A cysteine on one of the target's helices marked this binding site, with a leucine and a phenylalanine roughly a turn along and acidic side chains close by. The target was Trafficking protein particle complex subunit 2-like protein from Mesorhabditis, and the binder was an 88-residue minibinder. All structures and outcomes here are model predictions, so experiments might show something different.

Target sequence: MINPGNGALCISIVGKENARLWSGLSDDASRVVCEVELFAHVSLDIVDERATKATENYLGQVYSDHLYKCFAYVSSTGVKFVLVTDSKSQGLRDSEMRAIFKKLHHAYCNAISNPFYVVGQPIKSKHLTEAAKQIFAQ

Starting binder: SGLQREALREFMLYLRPRPNATPRQVRKIGLGQIEVIRWHALQRGEDEEEVDRELAELREKILAVLEEVRGAPFEELMRRLEEAKRRA

Predicted structure:
Amino acid sequence: MINPGNGALCISIVGKENARLWSGLSDDASRVVCEVELFAHVSLDIVDERATKATENYLGQVYSDHLYKCFAYVSSTGVKFVLVTDSKSQGLRDSEMRAIFKKLHHAYCNAISNPFYVVGQPIKSKHLTEAAKQIFAQ
Amino acid sequence: SGLQREALREFMLYLRPRPNATPRQVRKIGLGQIEVIRWHALQRGEDEEEVDRELAELREKILAVLEEVRGAPFEELMRRLEEAKRRA
Repeated sequence: MINPGNGALCISIVGKENARLWSGLSDDASRVVCEVELFAHVSLDIVDERATKATENYLGQVYSDHLYKCFAYVSSTGVKFVLVTDSKSQGLRDSEMRAIFKKLHHAYCNAISNPFYVVGQPIKSKHLTEAAKQIFAQ
Repeated sequence: SGLQREALREFMLYLRPRPNATPRQVRKIGLGQIEVIRWHALQRGEDEEEVDRELAELREKILAVLEEVRGAPFEELMRRLEEAKRRA
């Protein structure tokens, strides 16, 4: 089954030293969980390289192959947000992709504002899960 | 070990549609697979010290295979990874 939507498969939020803080998957990615997560992971060194030259938080598409594309956003505090999409989907306009990352960054900020959250630990957040669910449904 | 077999299976599945990956890319993929498998093992509650011991051993096995197949065709890499999986 081909999803005609945005083709989004995987969202990862990564902190210092590439410590994974949160990961979410589209239902469409259920048979390729490790594959899309690995694609996101191998894209991180390219994200780091692009971030050193970037003039804004949104980096755009940072990596792709014949199966997947990776889009990235790096916050001012160095937290990396990556979105993996199917390479064959229509894709999203620049403004739509930027809106996705703003939604994710907002949900992340809400999740870490909890006074019991310890920086660097995995994030447990219904707000972030719901934001990701809305993104995958688009 | 079951953890090492899982990691090698996923590594091979990722490589299969990417026969033109460079040696540097293959190494990055293999080490990245270890990190992905580690995340999942810890999320399901497996013991961190045991997971890290198993994956350190696997890391050495993967690096050894990659060194032994330098310059060899992609099919030889896949054959050696399959052998490593069967022995894990």

The cysteine, C34, shared its helix with the target's E35, E37, L38, F39, H41, V42 and D45. The binder met this surface with its first two helices and the loop between them. In each trial, a script made a mutation in the best design so far, the incumbent.

## Trial 1: H40->N

The binder's H40, on helix 2, hydrogen-bonded to the target's E37. With H40->N, the binder was predicted to hold the target far less firmly. Asparagine's amide kept the hydrogen bond, so the contacts did not explain the drop. The starting design remained the incumbent.

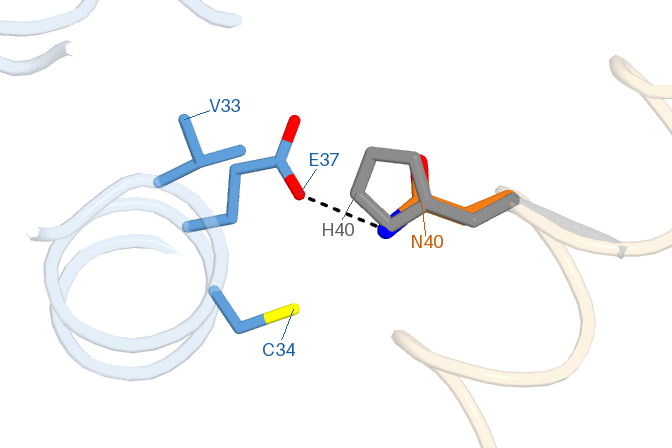
H40->N beside target V33, C34 and E37, with the old side chain gray, the new one orange and the target's residues blue. The close-ups each come from a single predicted structure, whose polar contacts are dashed; a bond that most other predictions lack is treated as absent in the text.

## Trial 2: Q33->M

Also on helix 2, the binder's Q33 rested against the target's L38. With Q33->M in place, the modelled binder engaged the target better than the incumbent did. Methionine kept L38 and reached C34 too, and its flexible, nonpolar side chain probably suited that greasy pair better than a polar amide. The mutation was carried forward.

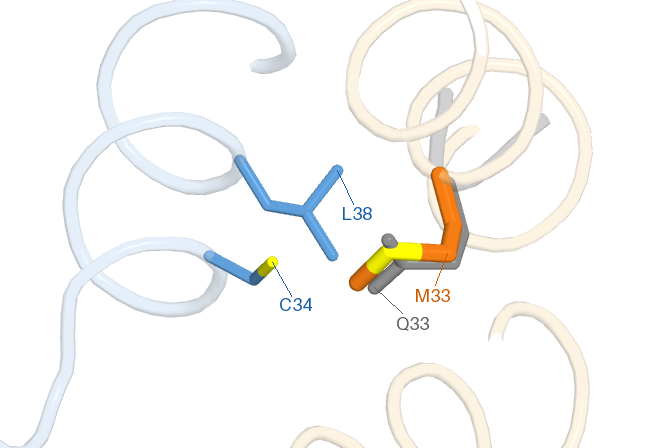
Q33->M with target C34 and L38.

## Trial 3: H40->N

The binder's H40 still hydrogen-bonded to target E37, now with M33 present. For this H40->N variant, expected binding was stronger than the incumbent's, and N40 was kept. The hydrogen bond survived, as in trial 1, leaving the reversal unexplained by contacts. Only M33 distinguished the two backgrounds, so the value of asparagine may have depended on it.

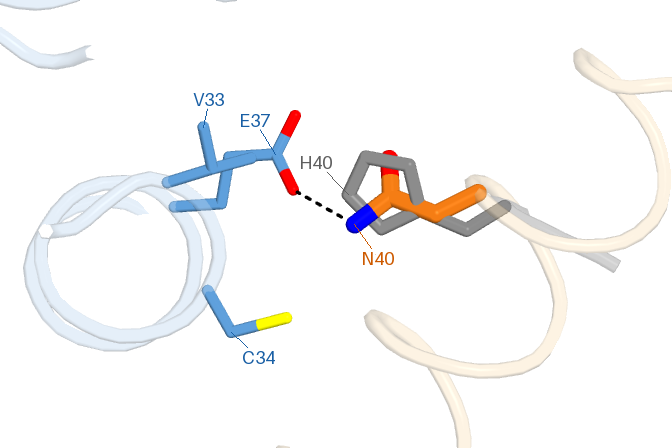
H40->N near target V33, C34 and E37.

## Trial 4: R18->V

From the connecting loop, the binder's R18 formed a salt bridge with the target's D65. With R18->V, predicted binding was far weaker than for the incumbent. The variant could not be placed on the target with confidence. Valine is short and uncharged, so losing the salt bridge was a likely cause.

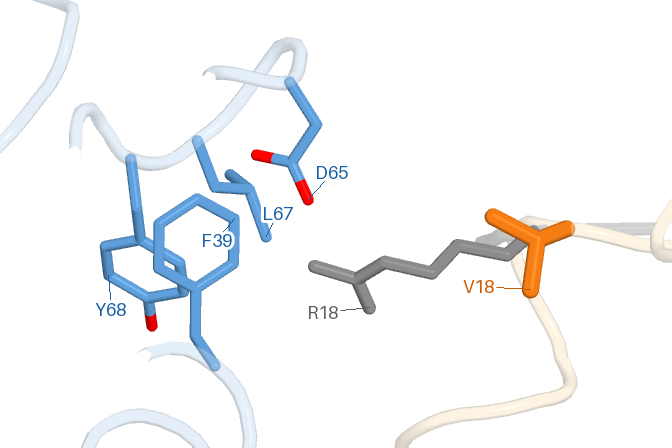
R18->V with target F39, D65, L67 and Y68.

## Trial 5: G32->L

The binder's G32, on helix 2, only grazed the target's L38 and H41. The mutation G32->L worsened predicted binding greatly. Leucine reached target V42, but binder E35 lost its contact with H41, and binder W39 lost one with target W22. The added bulk may have pushed the helices apart where glycine had let them lie close.

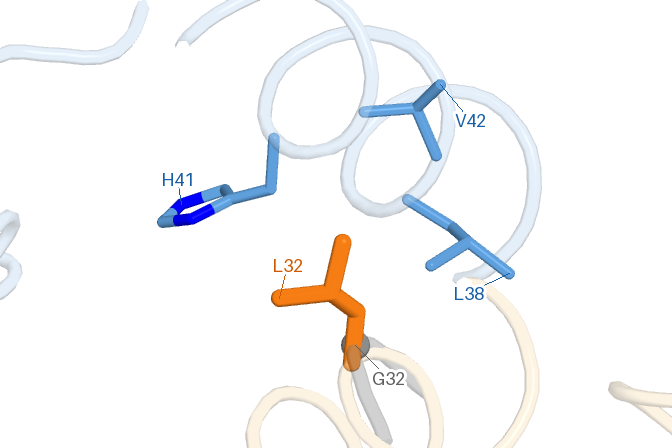
G32->L facing target L38, H41 and V42.

## Trial 6: R18->F

This trial returned to the binder's R18, the partner of target D65. Given R18->F, the variant was expected to fall far short of the incumbent in binding. Phenylalanine found no stable contact, and binder Y14 came away from target F39. An uncharged ring was apparently no substitute for arginine beside an aspartate.

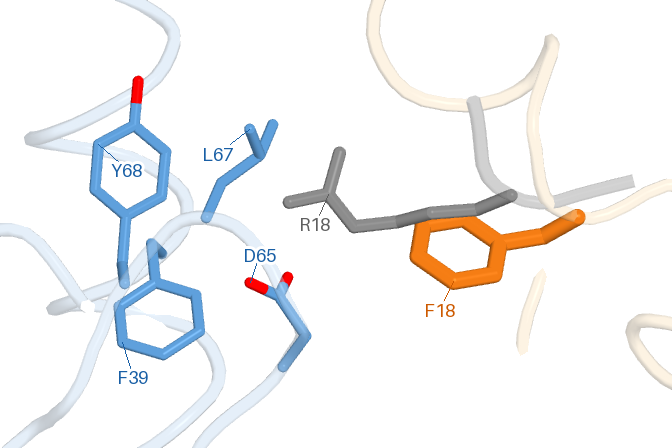
R18->F among target F39, D65, L67 and Y68.

## Trial 7: E35->L

The binder's E35, on helix 2, lay against the target's H41. With E35->L, the binder was predicted to hold the target about as firmly. Leucine only brushed H41, suggesting that neither the charge nor close packing was essential here. The incumbent kept its glutamate.

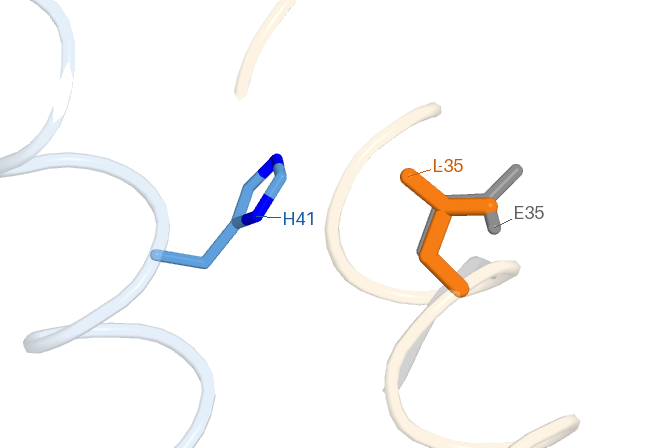
E35->L next to target H41.

## Trial 8: Y14->M

On helix 1, the binder's Y14 packed against the target's E35, L38 and F39. With Y14->M in place, predicted engagement was far worse than the incumbent's. No reliable pose emerged. A slim, flexible methionine probably could not replace the broad, rigid ring across this patch.

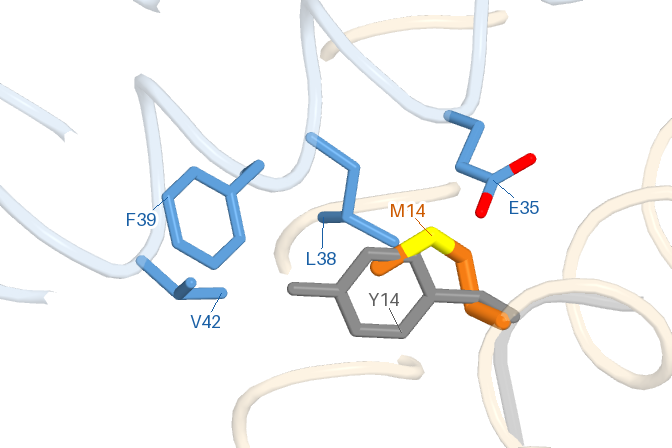
Y14->M with target E35, L38, F39 and V42.

## Trial 9: G32->Y

The binder's G32 still made only glancing contact with target L38 and H41. For the G32->Y variant, expected binding was far weaker than the incumbent's. Tyrosine packed against target H41 and V42 and hydrogen-bonded to D45, while binder E35 gained a hydrogen bond to H41. Yet binder W39 again lost target W22. As with leucine, the new contacts seemed not to repay the disturbance caused by a bulky side chain.

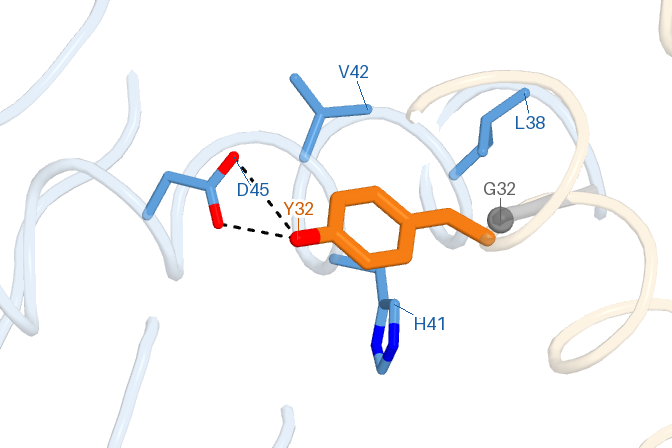
G32->Y beside target L38, H41, V42 and D45.

## Trial 10: R18->I

Next, isoleucine replaced the binder's R18, which paired with target D65. With R18->I, computed binding was much weaker than for the incumbent. Isoleucine made no lasting contact, and on the binder's helix 2, E35 lost target H41 and V36 lost target L38. The salt bridge may have helped seat the whole binder.

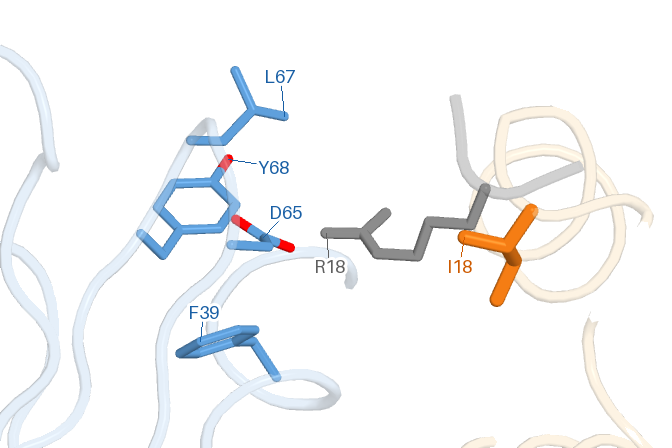
R18->I near target F39, D65, L67 and Y68.

## Trial 11: E10->D

The binder's E10, on helix 1, packed against the target's C34. The mutation E10->D worsened predicted binding. Aspartate still touched C34 and carried the same charge, but it is a carbon shorter and less comfortable in a helix, either of which might have mattered.

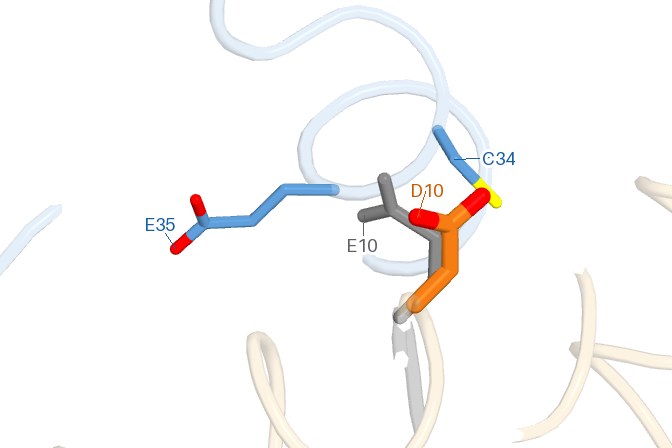
E10->D with target C34 and E35.

## Trial 12: E10->L

Leucine was then tried for the binder's E10, the neighbor of target C34. Given E10->L, the variant was expected to fall short of the incumbent in binding. Leucine kept C34 and added target E35 and L38, so the contacts offered no explanation. Extra nonpolar packing did not guarantee a better prediction.

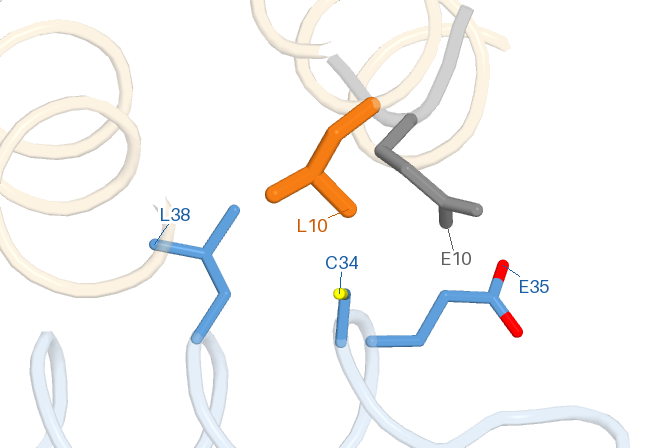
E10->L against target C34, E35 and L38.

## Trial 13: V36->I

The binder's V36, on helix 2, nestled among the target's C34, E37 and L38. With V36->I, the binder was predicted to hold the target far less firmly. Isoleucine touched the same residues, but binder W39 lost its contact with target S23. In a snug spot, even one extra carbon may have been enough to shift the helix.

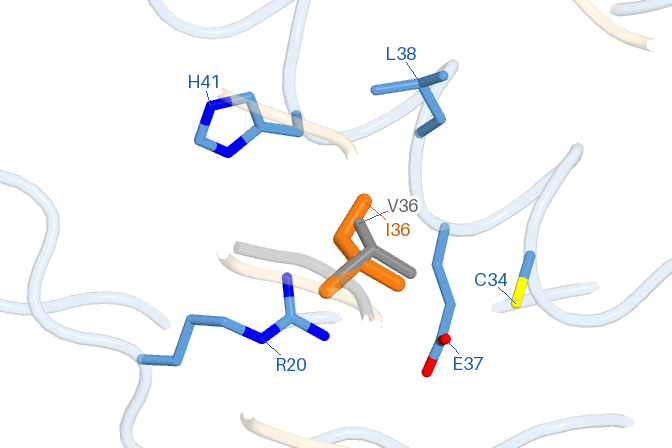
V36->I among target R20, C34, E37, L38 and H41.

## Trial 14: E10->A

Alanine came next for the binder's E10, which lay against target C34. With E10->A in place, the modelled binder engaged the target worse than the incumbent did. Alanine still touched C34, as every replacement had. Glutamate's length and charge together may have mattered, since none of the substitutes offered both.

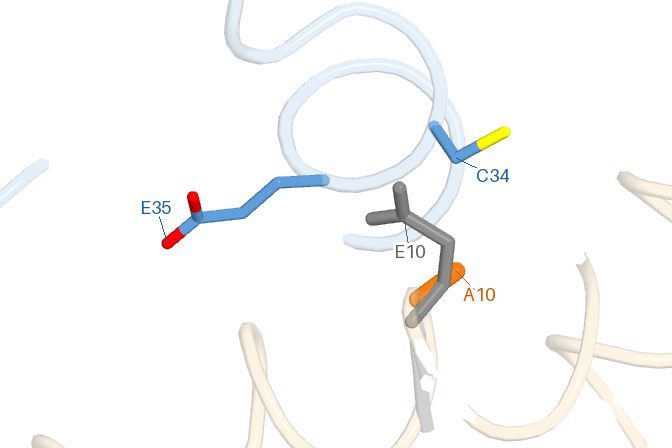
E10->A beside target C34 and E35.

## Trial 15: R18->Y

Tyrosine took the place of the binder's R18, which formed the salt bridge to target D65. For the R18->Y variant, expected binding was far weaker than the incumbent's. Tyrosine scarcely met D65. Its hydroxyl can donate a hydrogen bond, but that was apparently a poor replacement for a positive charge.

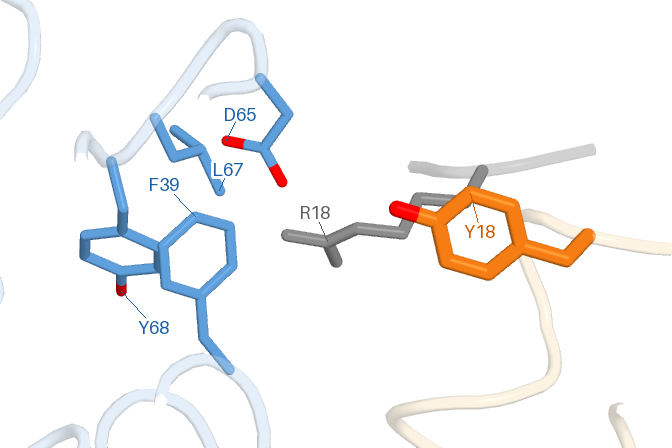
R18->Y with target F39, D65, L67 and Y68.

## Trial 16: E35->D

This trial shortened the binder's E35, which rested on target H41. With E35->D, predicted binding was weaker than for the incumbent. Aspartate kept H41 and even gained a salt bridge with target R20, so the contacts did not account for the decline. Since leucine had been tolerated, aspartate's poorer fit in a helix was one possible reason.

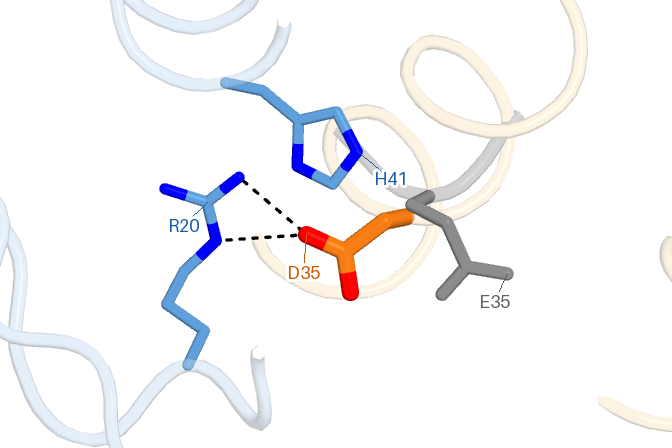
E35->D with target R20 and H41.

## Trial 17: I29->M

The binder's I29, on helix 2, made only faint contact with the target's L38 and V42. The mutation I29->M improved predicted binding and was carried forward. Methionine touched the same pair just as lightly, leaving the gain unexplained by contacts. Its unbranched side chain may simply have sat more easily in the helix.

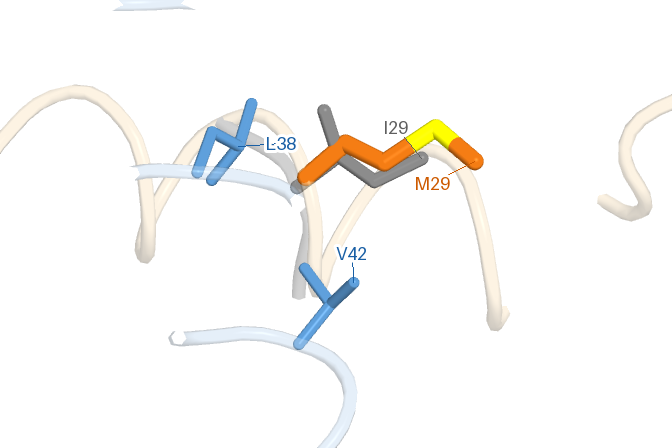
I29->M near target L38 and V42.

## Trial 18: R18->Y

With M29 now present, the binder's R18 still paired with target D65. Given R18->Y, the variant was expected to fall far short of the incumbent in binding. This time its position on the target was uncertain. As with every other substitution here, the missing charge was the likely cause.

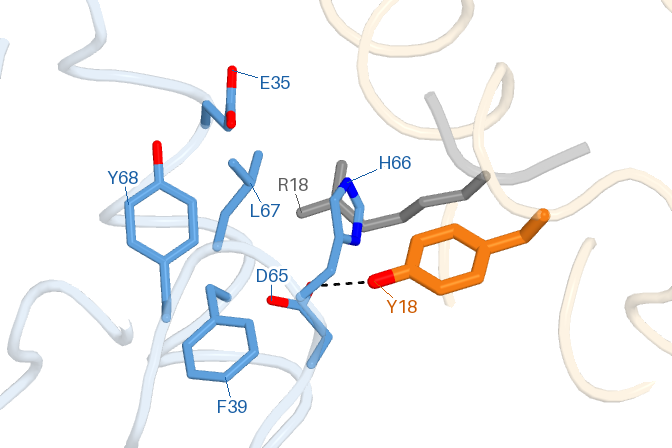
R18->Y among target E35, F39, D65, H66, L67 and Y68.

## The resulting design

The best design was the one from trial 17, carrying I29->M/Q33->M/H40->N. It was predicted to bind far better than the starting binder, with a confidently modelled interface.

Final binder: SGLQREALREFMLYLRPRPNATPRQVRKMGLGMIEVIRWNALQRGEDEEEVDRELAELREKILAVLEEVRGAPFEELMRRLEEAKRRA

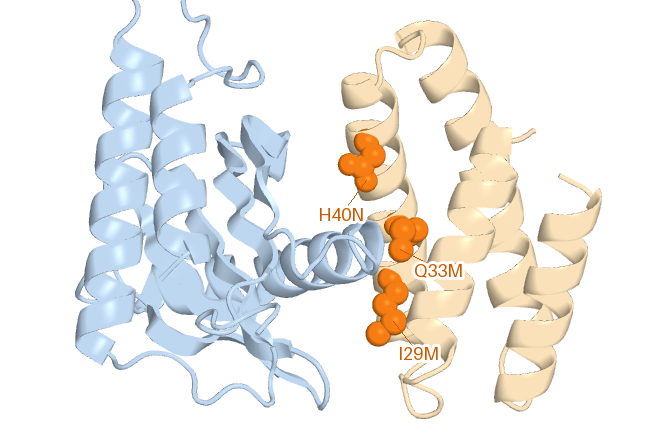
The whole final complex, with the target pale blue, the binder pale orange and the side chains that differ from the start as orange spheres.

## What this target wants

The predictions favored nonpolar cover for the target's C34 and L38, supplied by the binder's Y14, M33 and V36. They preferred a ring to methionine at binder position 14, methionine to glutamine at 33, and the smaller valine to isoleucine at 36. Methionine was also favored at 29, despite its light contact.

Around that core, the predictions favored arginine at binder position 18, facing target D65, and glutamate at 10. Position 40 hydrogen-bonded to target E37, with asparagine preferred only once M33 was present. Position 35 accepted glutamate or leucine.

The binder's P17 met target H66 and L67, its K28 paired with target D45, and its W39 lay on target R20, W22, S23 and P122. None was mutated, so their preferences remained untested.

The predictions argued against uncharged replacements for the binder's R18, aspartate at 10 or 35, and added bulk at 32 or 36. Each enlargement at those last two positions cost W39 part of its contact, so a new contact is best judged alongside what it disturbs elsewhere.